The target was a transcriptional regulator from Sphingobacteriaceae, possibly just one domain of the protein. Its site combined stretches of helix with loop residues, presenting a mix of charged and aromatic side chains.

The target sequence was: MQPAVKKSPLLFVTWQHLHILTQQCETTCRLELSRYCSKYGVERLHIYQLCEEYHLTREQLYFHLNM

The starting binder was an antibody Fv, with these heavy and light chains: VH: EVQLQQSGADLVKPGASVKLSCTASGFTITDVLMHWVKQRPEQGLEWIGRINPAKGRIKYDPKFQGKATITTDTSSNTAYLQLSSLTSEDTAVYYCASSDEYDESNMDYWGQGTSVTVSS VL: DIQMTQSPASLSASVGETVTITCRASGNIAILLAWYQQKQGKSPQLLVYSADNLADGVPSRFSGSGSGTQYSLKINSLQPEDFGSYYCQHGFSPPWTFGGGTKLEIK

Structure prediction before any mutation:
């Protein structure tokens, strides 16, 4: 089964993204990611929601993530 | 073919409850998020909430908490919306819609809608 | 909660014209904005997601743009099948809210 619209995996936040940004361990990053998902009421945190949490533009976030 | 088939129109009395159904074909509802949306003439579209059928997690718009109850039956591939204590404000067309769990900011497939009319 | 203000409420245009519909959000929605088309008597259909991405099967005469709080849907070279209502919707954080709609009438 497929939804009508597919989204790029690069549009959602992984724990590795948080590791790069915060230098915290995997367990802490996964807990923080879960906390953000609960805050936004979503199953997956969007990269643009993360930009808002860190007060970064998309370009600034991509620079920090070396993307 | 991907399709969301909704139950037929209902005419109900104030104070009663109604349970609307939305059955998926061409996909399994545990692979998506299922949303419910209310449309009244002149008032437009209002998001009621959504459920993740695989995980059982539900999110409601606060103004529908206590009014709406979203459930699923995965064995029948069906999502439900129950509306309680009906008033004239509940007269509307109700849509179900699906979204990708990777981006629930938009709704991809929509059912045909179910008209609910609340009158004495 | 974020409120969406959509304009115009109604619009009449001829086949072949170009029209633009706008939405303003009461707060930053970080391009998490969708556009839907609803033809008379039918359910809404997704046209645009994340402000400027066309849904599958949507003709290229449709385009979305915007950032921050200001967003637009543009329809180039209007066709008879474009008649209907259009709604924007933000998807930044629940509850998702919709604009009031724009009824597009073809002359």
């Amino acid at each position: 089964m497929q939804p009508a619209v597919k989204k790029s995996p690069l549009l959602f936040v992984t724990w590795q993204h948080l590791h790069i940004l915060t230098q915290q361990c995997e367990t802490t990053c996964r807990l923080e990611l879960s906390r953000y998902c609960s805050k936004y009421g979503v199953e997956r945190l969007h990269i643009y929601q993360l930009c808002e949490e860190y007060h970064l533009t998309r370009e600034q976030l991509y620079f920090h993530l070396n993307m | 073919e991907v399709q969301l088939q909704q139950s037929g129109a209902d005419l109900v009395k104030p104070g009663a409850s109604v349970k609307l159904s939305c059955t998926a074909s061409g996909f399994t509802i545990t692979d998506v998020l299922m949303h419910w949306v209310k449309q009244r003439p002149e008032q437009g579209l209002e998001w009621i909430g959504r459920i993740n059928p695989a995980k059982g997690r539900i999110k409601y718009d606060p103004k529908f908490q206590g009014k709406a109850t979203i459930t699923t039956d995965t064995s029948s591939n069906t999502a439900y919306l129950q509306l309680s204590s009906l008033t004239s404000e509940d007269t509307a067309v109700y849509y179900c819609a699906s979204s990708d769990e990777y981006d629930e900011s938009n709704m991809d497939y929509w059912g045909q809608g179910t008209s609910v009319t609340v009158s004495s | 909660d974020i409120q969406m203000t959509q304009s115009p409420a109604s619009l009449s245009a001829s086949v072949g014209e170009t029209v633009t519909i706008t939405c303003r959000a009461s707060g930053n929605i970080a391009i998490l904005l969708a556009w839907y088309q609803q033809k008379q008597g039918k359910s809404p259909q997704l046209l645009v997601y994340s402000a400027d991405n066309l849904a599958d099967g949507v003709p290229s005469r449709f385009s979305g743009s915007g950032s921050g709080t200001q967003y637009s849907l543009k329809i180039n070279s209007l066709q008879p099948e474009d008649f209907g209502s259009y709604y924007c919707q933000h998807g930044f954080s629940p509850p998702w809210t919709f604009g009031g709609g724009t009824k597009l009438e073809i002359k």

Residues are numbered sequentially along each chain, without an antibody numbering scheme. Every structure and outcome here came from computation, and none was measured in a lab.

In the starting model, the heavy chain faced the target's Gly41 to Arg44 loop. Heavy Arg50, Asn52 and Arg57 gathered around target Glu43, while heavy Glu101 paired with target Arg44. The light chain lay against target Tyr40, His46, Tyr48, Gln49 and Glu52. This Fv was the initial working design, meaning the best so far, on which each candidate was built and against which it was judged.

The heavy p.Asp103Gln variant looked, in prediction, like neither a better nor a worse binder than the working design. The CDR-H3 aspartate had only grazed target His46, and the longer, neutral glutamine grazed target Leu11 and Phe12 instead. Neither side chain had much hold, which may explain why the charge mattered so little. The replacement was not kept.

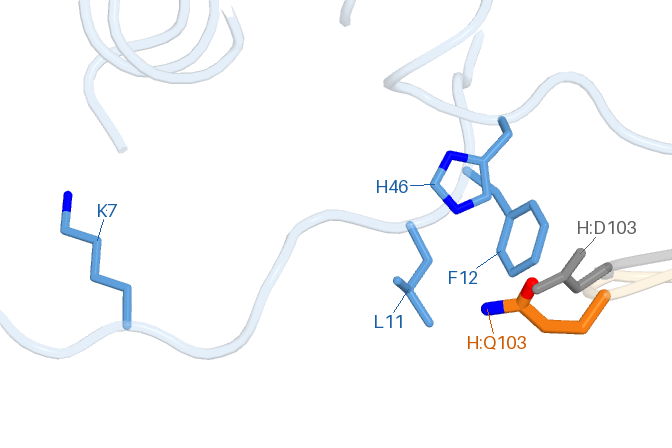
Heavy p.Asp103Gln near target Lys7, Leu11, Phe12 and His46, with the old side chain in gray, the new one in orange and target residues in blue. Only one of the repeated predictions is pictured each time, with dashes for its possible hydrogen bonds; the discussion ignores those that don't recur across predictions.

Light p.Tyr49Arg appeared inconsequential for predicted binding. This framework tyrosine had just brushed target Lys6, so there was probably little to lose. The model could not place the arginine variant with confidence, and the tyrosine stayed.

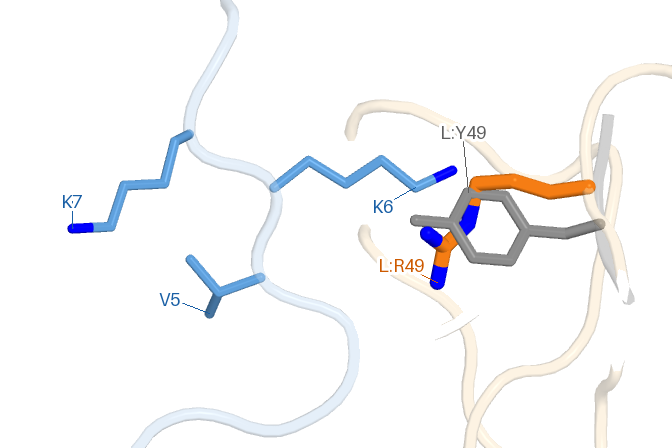
Light p.Tyr49Arg beside target Val5, Lys6 and Lys7.

For heavy p.Asn52His+p.Tyr109Met, the model indicated essentially unaltered binding. In CDR-H2, histidine still rested against target Glu43 but lacked the asparagine's hydrogen bond to it. In CDR-H3, methionine gave up the tyrosine's faint touch on target Pro3 and Ala4. That hydrogen bond seemed dispensable, at least in this combination, but neither replacement was retained.

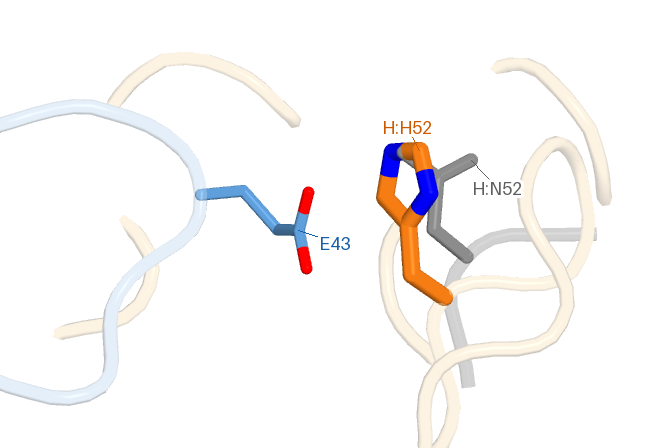
Heavy p.Asn52His next to target Glu43.

The heavy p.Thr28Glu+p.Arg50Phe candidate was predicted to bind about as well as the working design. Thr28, in CDR-H1, had no consistent partner. Arg50, in CDR-H2, had formed a salt bridge with target Glu43 and a hydrogen bond to the Gly41 backbone, and a phenylalanine side chain can do neither. With no reliable pose, the lack of a penalty went unexplained. The pair was set aside.

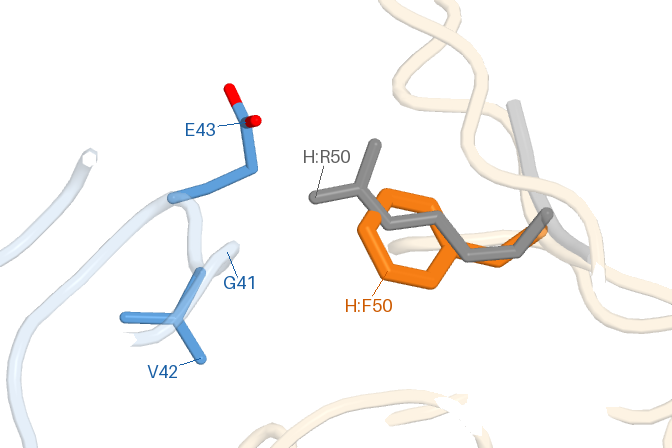
Heavy p.Arg50Phe with target Gly41, Val42 and Glu43.

Heavy p.Glu104Pro appeared detrimental to modelled binding and was dropped. The CDR-H3 glutamate had lain against target Val42 and hydrogen-bonded to the backbone of Glu43. Proline has no polar side chain and also constrains its loop. Either could have contributed, though the variant's placement was too uncertain to tell.

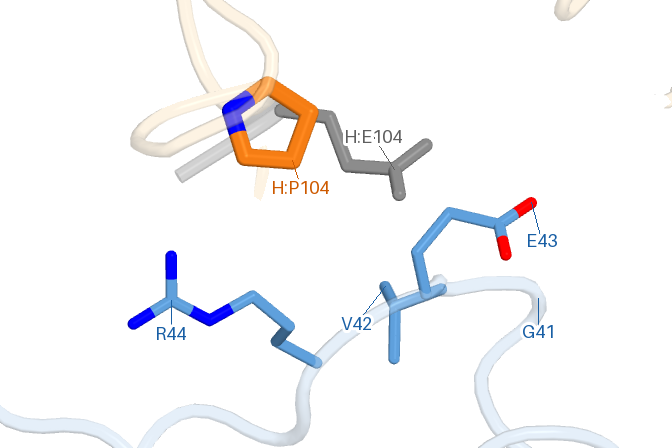
Heavy p.Glu104Pro beside the target loop from Gly41 to Arg44.

Heavy p.Glu104Arg+p.Tyr109Asp gave a prediction of impaired binding. An arginine side chain donates hydrogen bonds where glutamate accepts them, and here it would bring positive charge near target Arg44. That was a plausible cause, but no dependable pose emerged, and the aspartate replacing the peripheral Tyr109 could have shared the blame. Both were discarded.

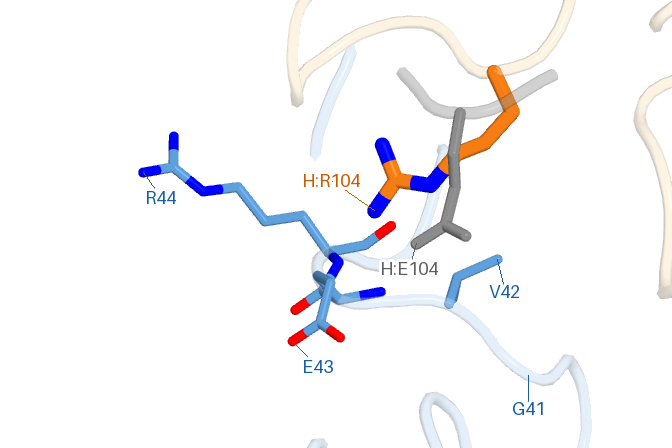
Heavy p.Glu104Arg with target Gly41, Val42, Glu43 and Arg44.

The light p.Ser93Lys variant looked like a better binder in the model and became the working design. The CDR-L3 serine had sat against target Tyr40, whereas lysine hardly touched it. The contacts did not account for the gain.

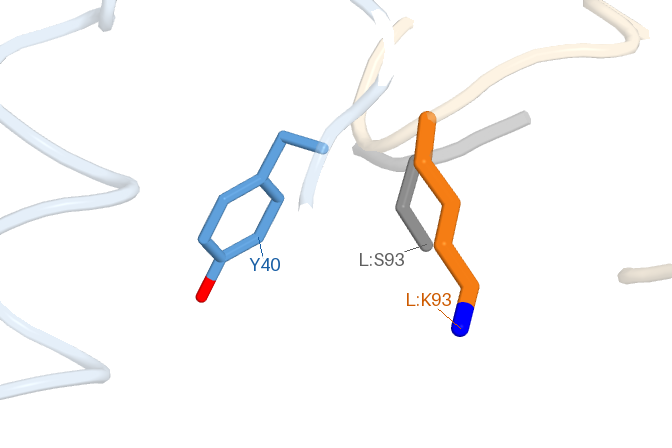
Light p.Ser93Lys near target Tyr40.

Light p.Gly91Glu+p.Phe92Leu appeared severely detrimental to predicted binding. In CDR-L3, Gly91 had skimmed target Gln49, while Phe92 had nestled among target Tyr40, Gln49 and Glu52, its backbone hydrogen-bonding to Gln49. Leucine offers less flat surface than an aromatic ring, and glutamate adds bulk and charge where there had been no side chain. The variant had no trustworthy pose, the two effects could not be separated, and it was rejected.

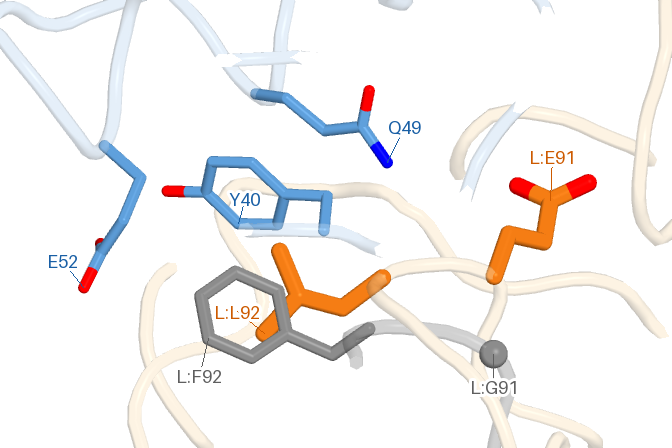
Light p.Gly91Glu+p.Phe92Leu with target Tyr40, Gln49 and Glu52.

With light p.Gly91Asp alone, the model pointed to impaired binding, again without settling on a pose. Glycine's contact with target Gln49 was slight, so its value may have lain in its small size or backbone freedom. An acid here might also be unwelcome near the helix carrying target Glu52. Glycine remained.

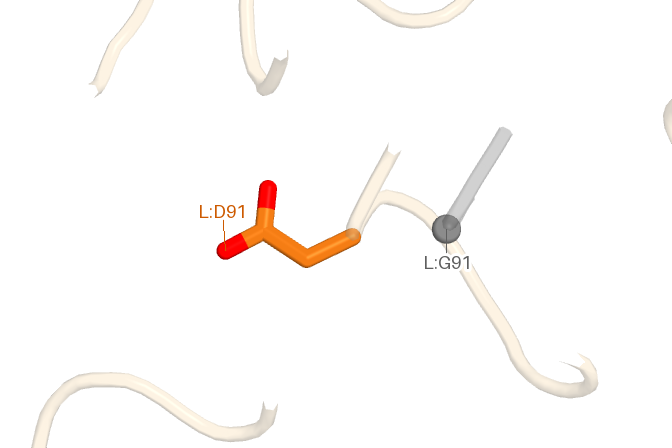
Light p.Gly91Asp, with no target residue close enough to be drawn.

The candidate combining heavy p.Arg50Val and light p.Leu32Tyr was predicted to be a far worse binder and was not kept. Valine could not reproduce Arg50's salt bridge to target Glu43. In CDR-L1, Leu32 had fitted against target His46, Tyr48 and Gln49, where a rigid tyrosine might have been too bulky. The earlier tolerance of losing Arg50 cast some suspicion on the tyrosine, but the pose was unresolved and neither replacement was tested alone.

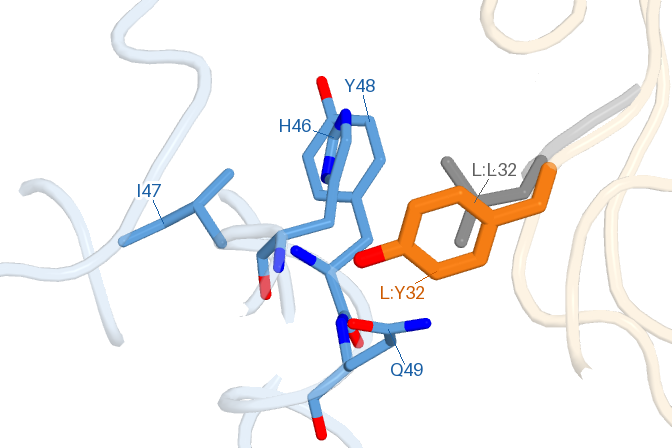
Light p.Leu32Tyr with target His46, Ile47, Tyr48 and Gln49, the variant laid onto the earlier design's pose.

Light p.Leu32Ile appeared beneficial to computed binding and joined Lys93 in the working design. Isoleucine touched the same target residues as leucine: His46, Tyr48 and Gln49. Elsewhere, light Ser50 gained a hydrogen bond to target His46 and light Tyr49 met target Leu11, while heavy Glu101 and Tyr102 lost their salt bridge and packing, respectively, with target Arg44. The different branching may have helped the light chain settle, though the trade had no obvious net advantage.

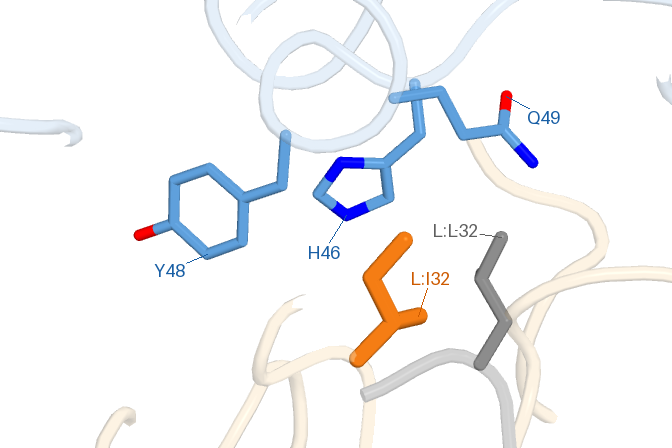
Light p.Leu32Ile against target His46, Tyr48 and Gln49.

For light p.Ile32Leu+p.Pro94Ile, the model reported improved binding, and the pair was carried forward. The pose shifted, with the restored leucine packing only on target His46. In CDR-L3, Pro94 had rested on target Gly41, whereas isoleucine covered both Tyr40 and Gly41 and formed a backbone-to-backbone hydrogen bond with Tyr40. Heavy Tyr102 regained target Arg44, while heavy Asn106 and Asp108 let go of target Lys7.

This candidate differed from the earlier Lys93 design only at light position 94, which pointed to Ile94 as the source of the gain. Replacing proline frees a backbone NH to donate a hydrogen bond, a likely part of the explanation.

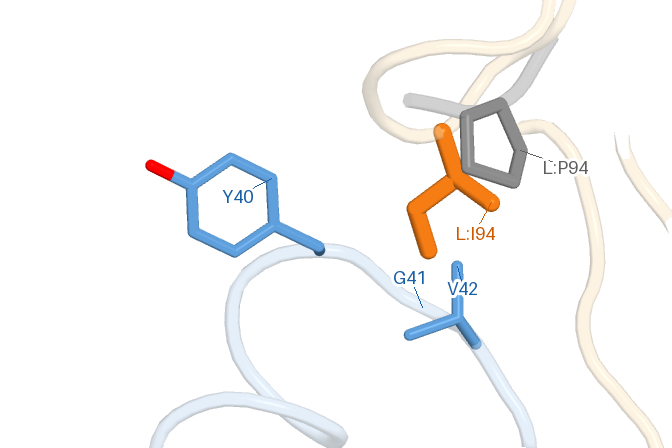
Light p.Pro94Ile beside target Tyr40, Gly41 and Val42.

The light p.Leu32Met variant looked like a stronger binder in prediction and took over as the working design. Methionine kept leucine's contact with target His46 and reached Gln49 as well. Light Phe92 gained packing on target Tyr48, and heavy Lys59 hydrogen-bonded to target Ser38. A flexible, unbranched side chain may have suited this patch better in the shifted pose.

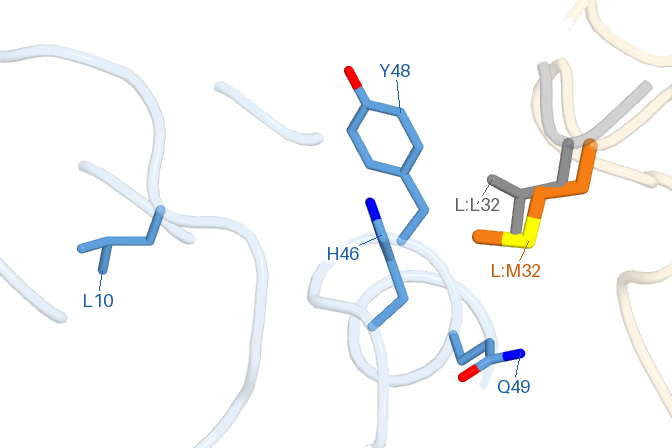
Light p.Leu32Met with target Leu10, His46, Tyr48 and Gln49.

Heavy p.Asn52Asp appeared strongly detrimental to modelled binding and was rejected. Aspartate is nearly the same shape as asparagine, but it turned a hydrogen bond with target Glu43 into a close meeting of negative charges. The pose moved, and although heavy Lys55 picked up a salt bridge to Glu43, hydrogen bonds to target Ser38 and Arg44 were lost. Since histidine had been tolerated without bonding to Glu43, repulsion was the likelier cause.

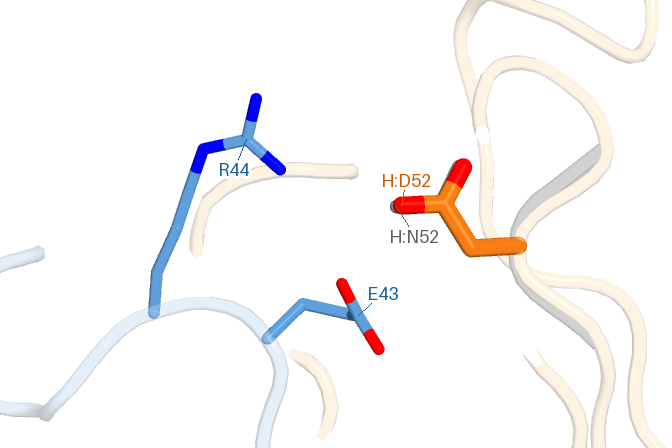
Heavy p.Asn52Asp near target Glu43 and Arg44, the old binder laid onto the new pose.

Heavy p.Arg50Asn left predicted binding about the same. The shorter asparagine made no lasting contact, giving up arginine's bonds to target Gly41 and Glu43. Heavy Lys59, however, left target Ser38 and formed its own salt bridge with Glu43, apparently compensating. Arg50 was retained.

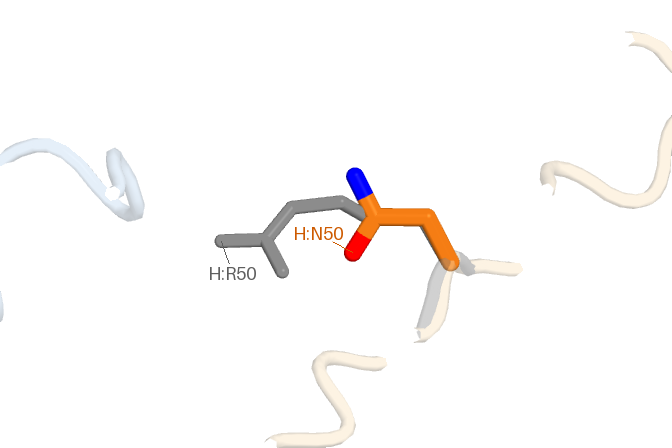
Heavy p.Arg50Asn, the old binder laid onto the new pose, with no target residue near enough to be drawn.

The heavy p.Asp103Glu+p.Glu104Asp variant looked like a much worse binder in the model and was discarded. Position 103 went from no stable contact to grazing target Lys7. Glu104 had packed on target Val42 and Glu43 and hydrogen-bonded to the backbone of Glu43 and Arg44, but aspartate, one carbon shorter, scarcely reached the loop. Lost reach was the natural suspect, though the pairing left that unproven.

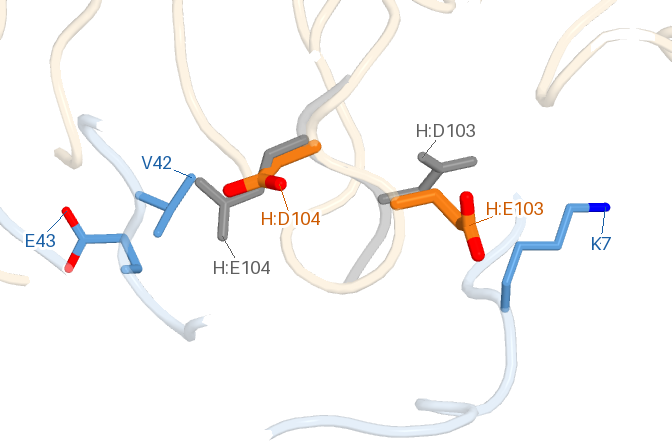
Heavy p.Asp103Glu+p.Glu104Asp with target Lys7, Val42 and Glu43, the old binder laid onto the new pose.

The best design overall carried light p.Leu32Met+p.Ser93Lys+p.Pro94Ile and an unchanged heavy chain. It was predicted to bind far better than the starting Fv, with a confidently modelled interface.

Its sequences were: VH: EVQLQQSGADLVKPGASVKLSCTASGFTITDVLMHWVKQRPEQGLEWIGRINPAKGRIKYDPKFQGKATITTDTSSNTAYLQLSSLTSEDTAVYYCASSDEYDESNMDYWGQGTSVTVSS VL: DIQMTQSPASLSASVGETVTITCRASGNIAIMLAWYQQKQGKSPQLLVYSADNLADGVPSRFSGSGSGTQYSLKINSLQPEDFGSYYCQHGFKIPWTFGGGTKLEIK

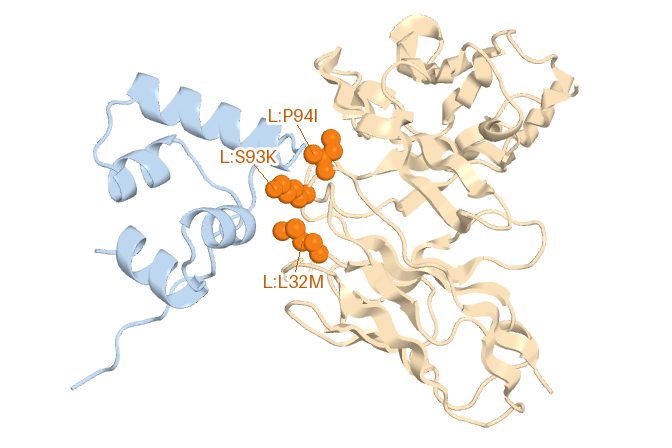
The whole final complex, with the target in pale blue, the binder in pale orange and side chains that differ from the start as orange spheres.

On the heavy chain, the predictions favored positive or neutral partners around target Glu43, supplied by Arg50, Asn52 and Arg57, although Arg50 could be spared in some variants. They also favored keeping Glu104, an acid long enough to reach the target loop's backbone, since every candidate that replaced it fared worse. Heavy Glu101 and Tyr102 held target Arg44 but were never varied.

On the light chain, they favored flexible, nonpolar Met32 against target His46 and Gln49, and Ile94, with its hydrophobic side chain and free backbone NH, at target Tyr40 and Gly41. Lys93 helped for unclear reasons, ending up close to the like-charged target Lys39. Aromatic Phe92 spanned target Tyr40, Tyr48, Gln49 and Glu52 and seemed worth preserving along with Gly91. The things to avoid, by these predictions, were an acid at heavy 52 or light 91, a shorter or differently charged residue at heavy 104 and, less certainly, a bulky ring at light 32.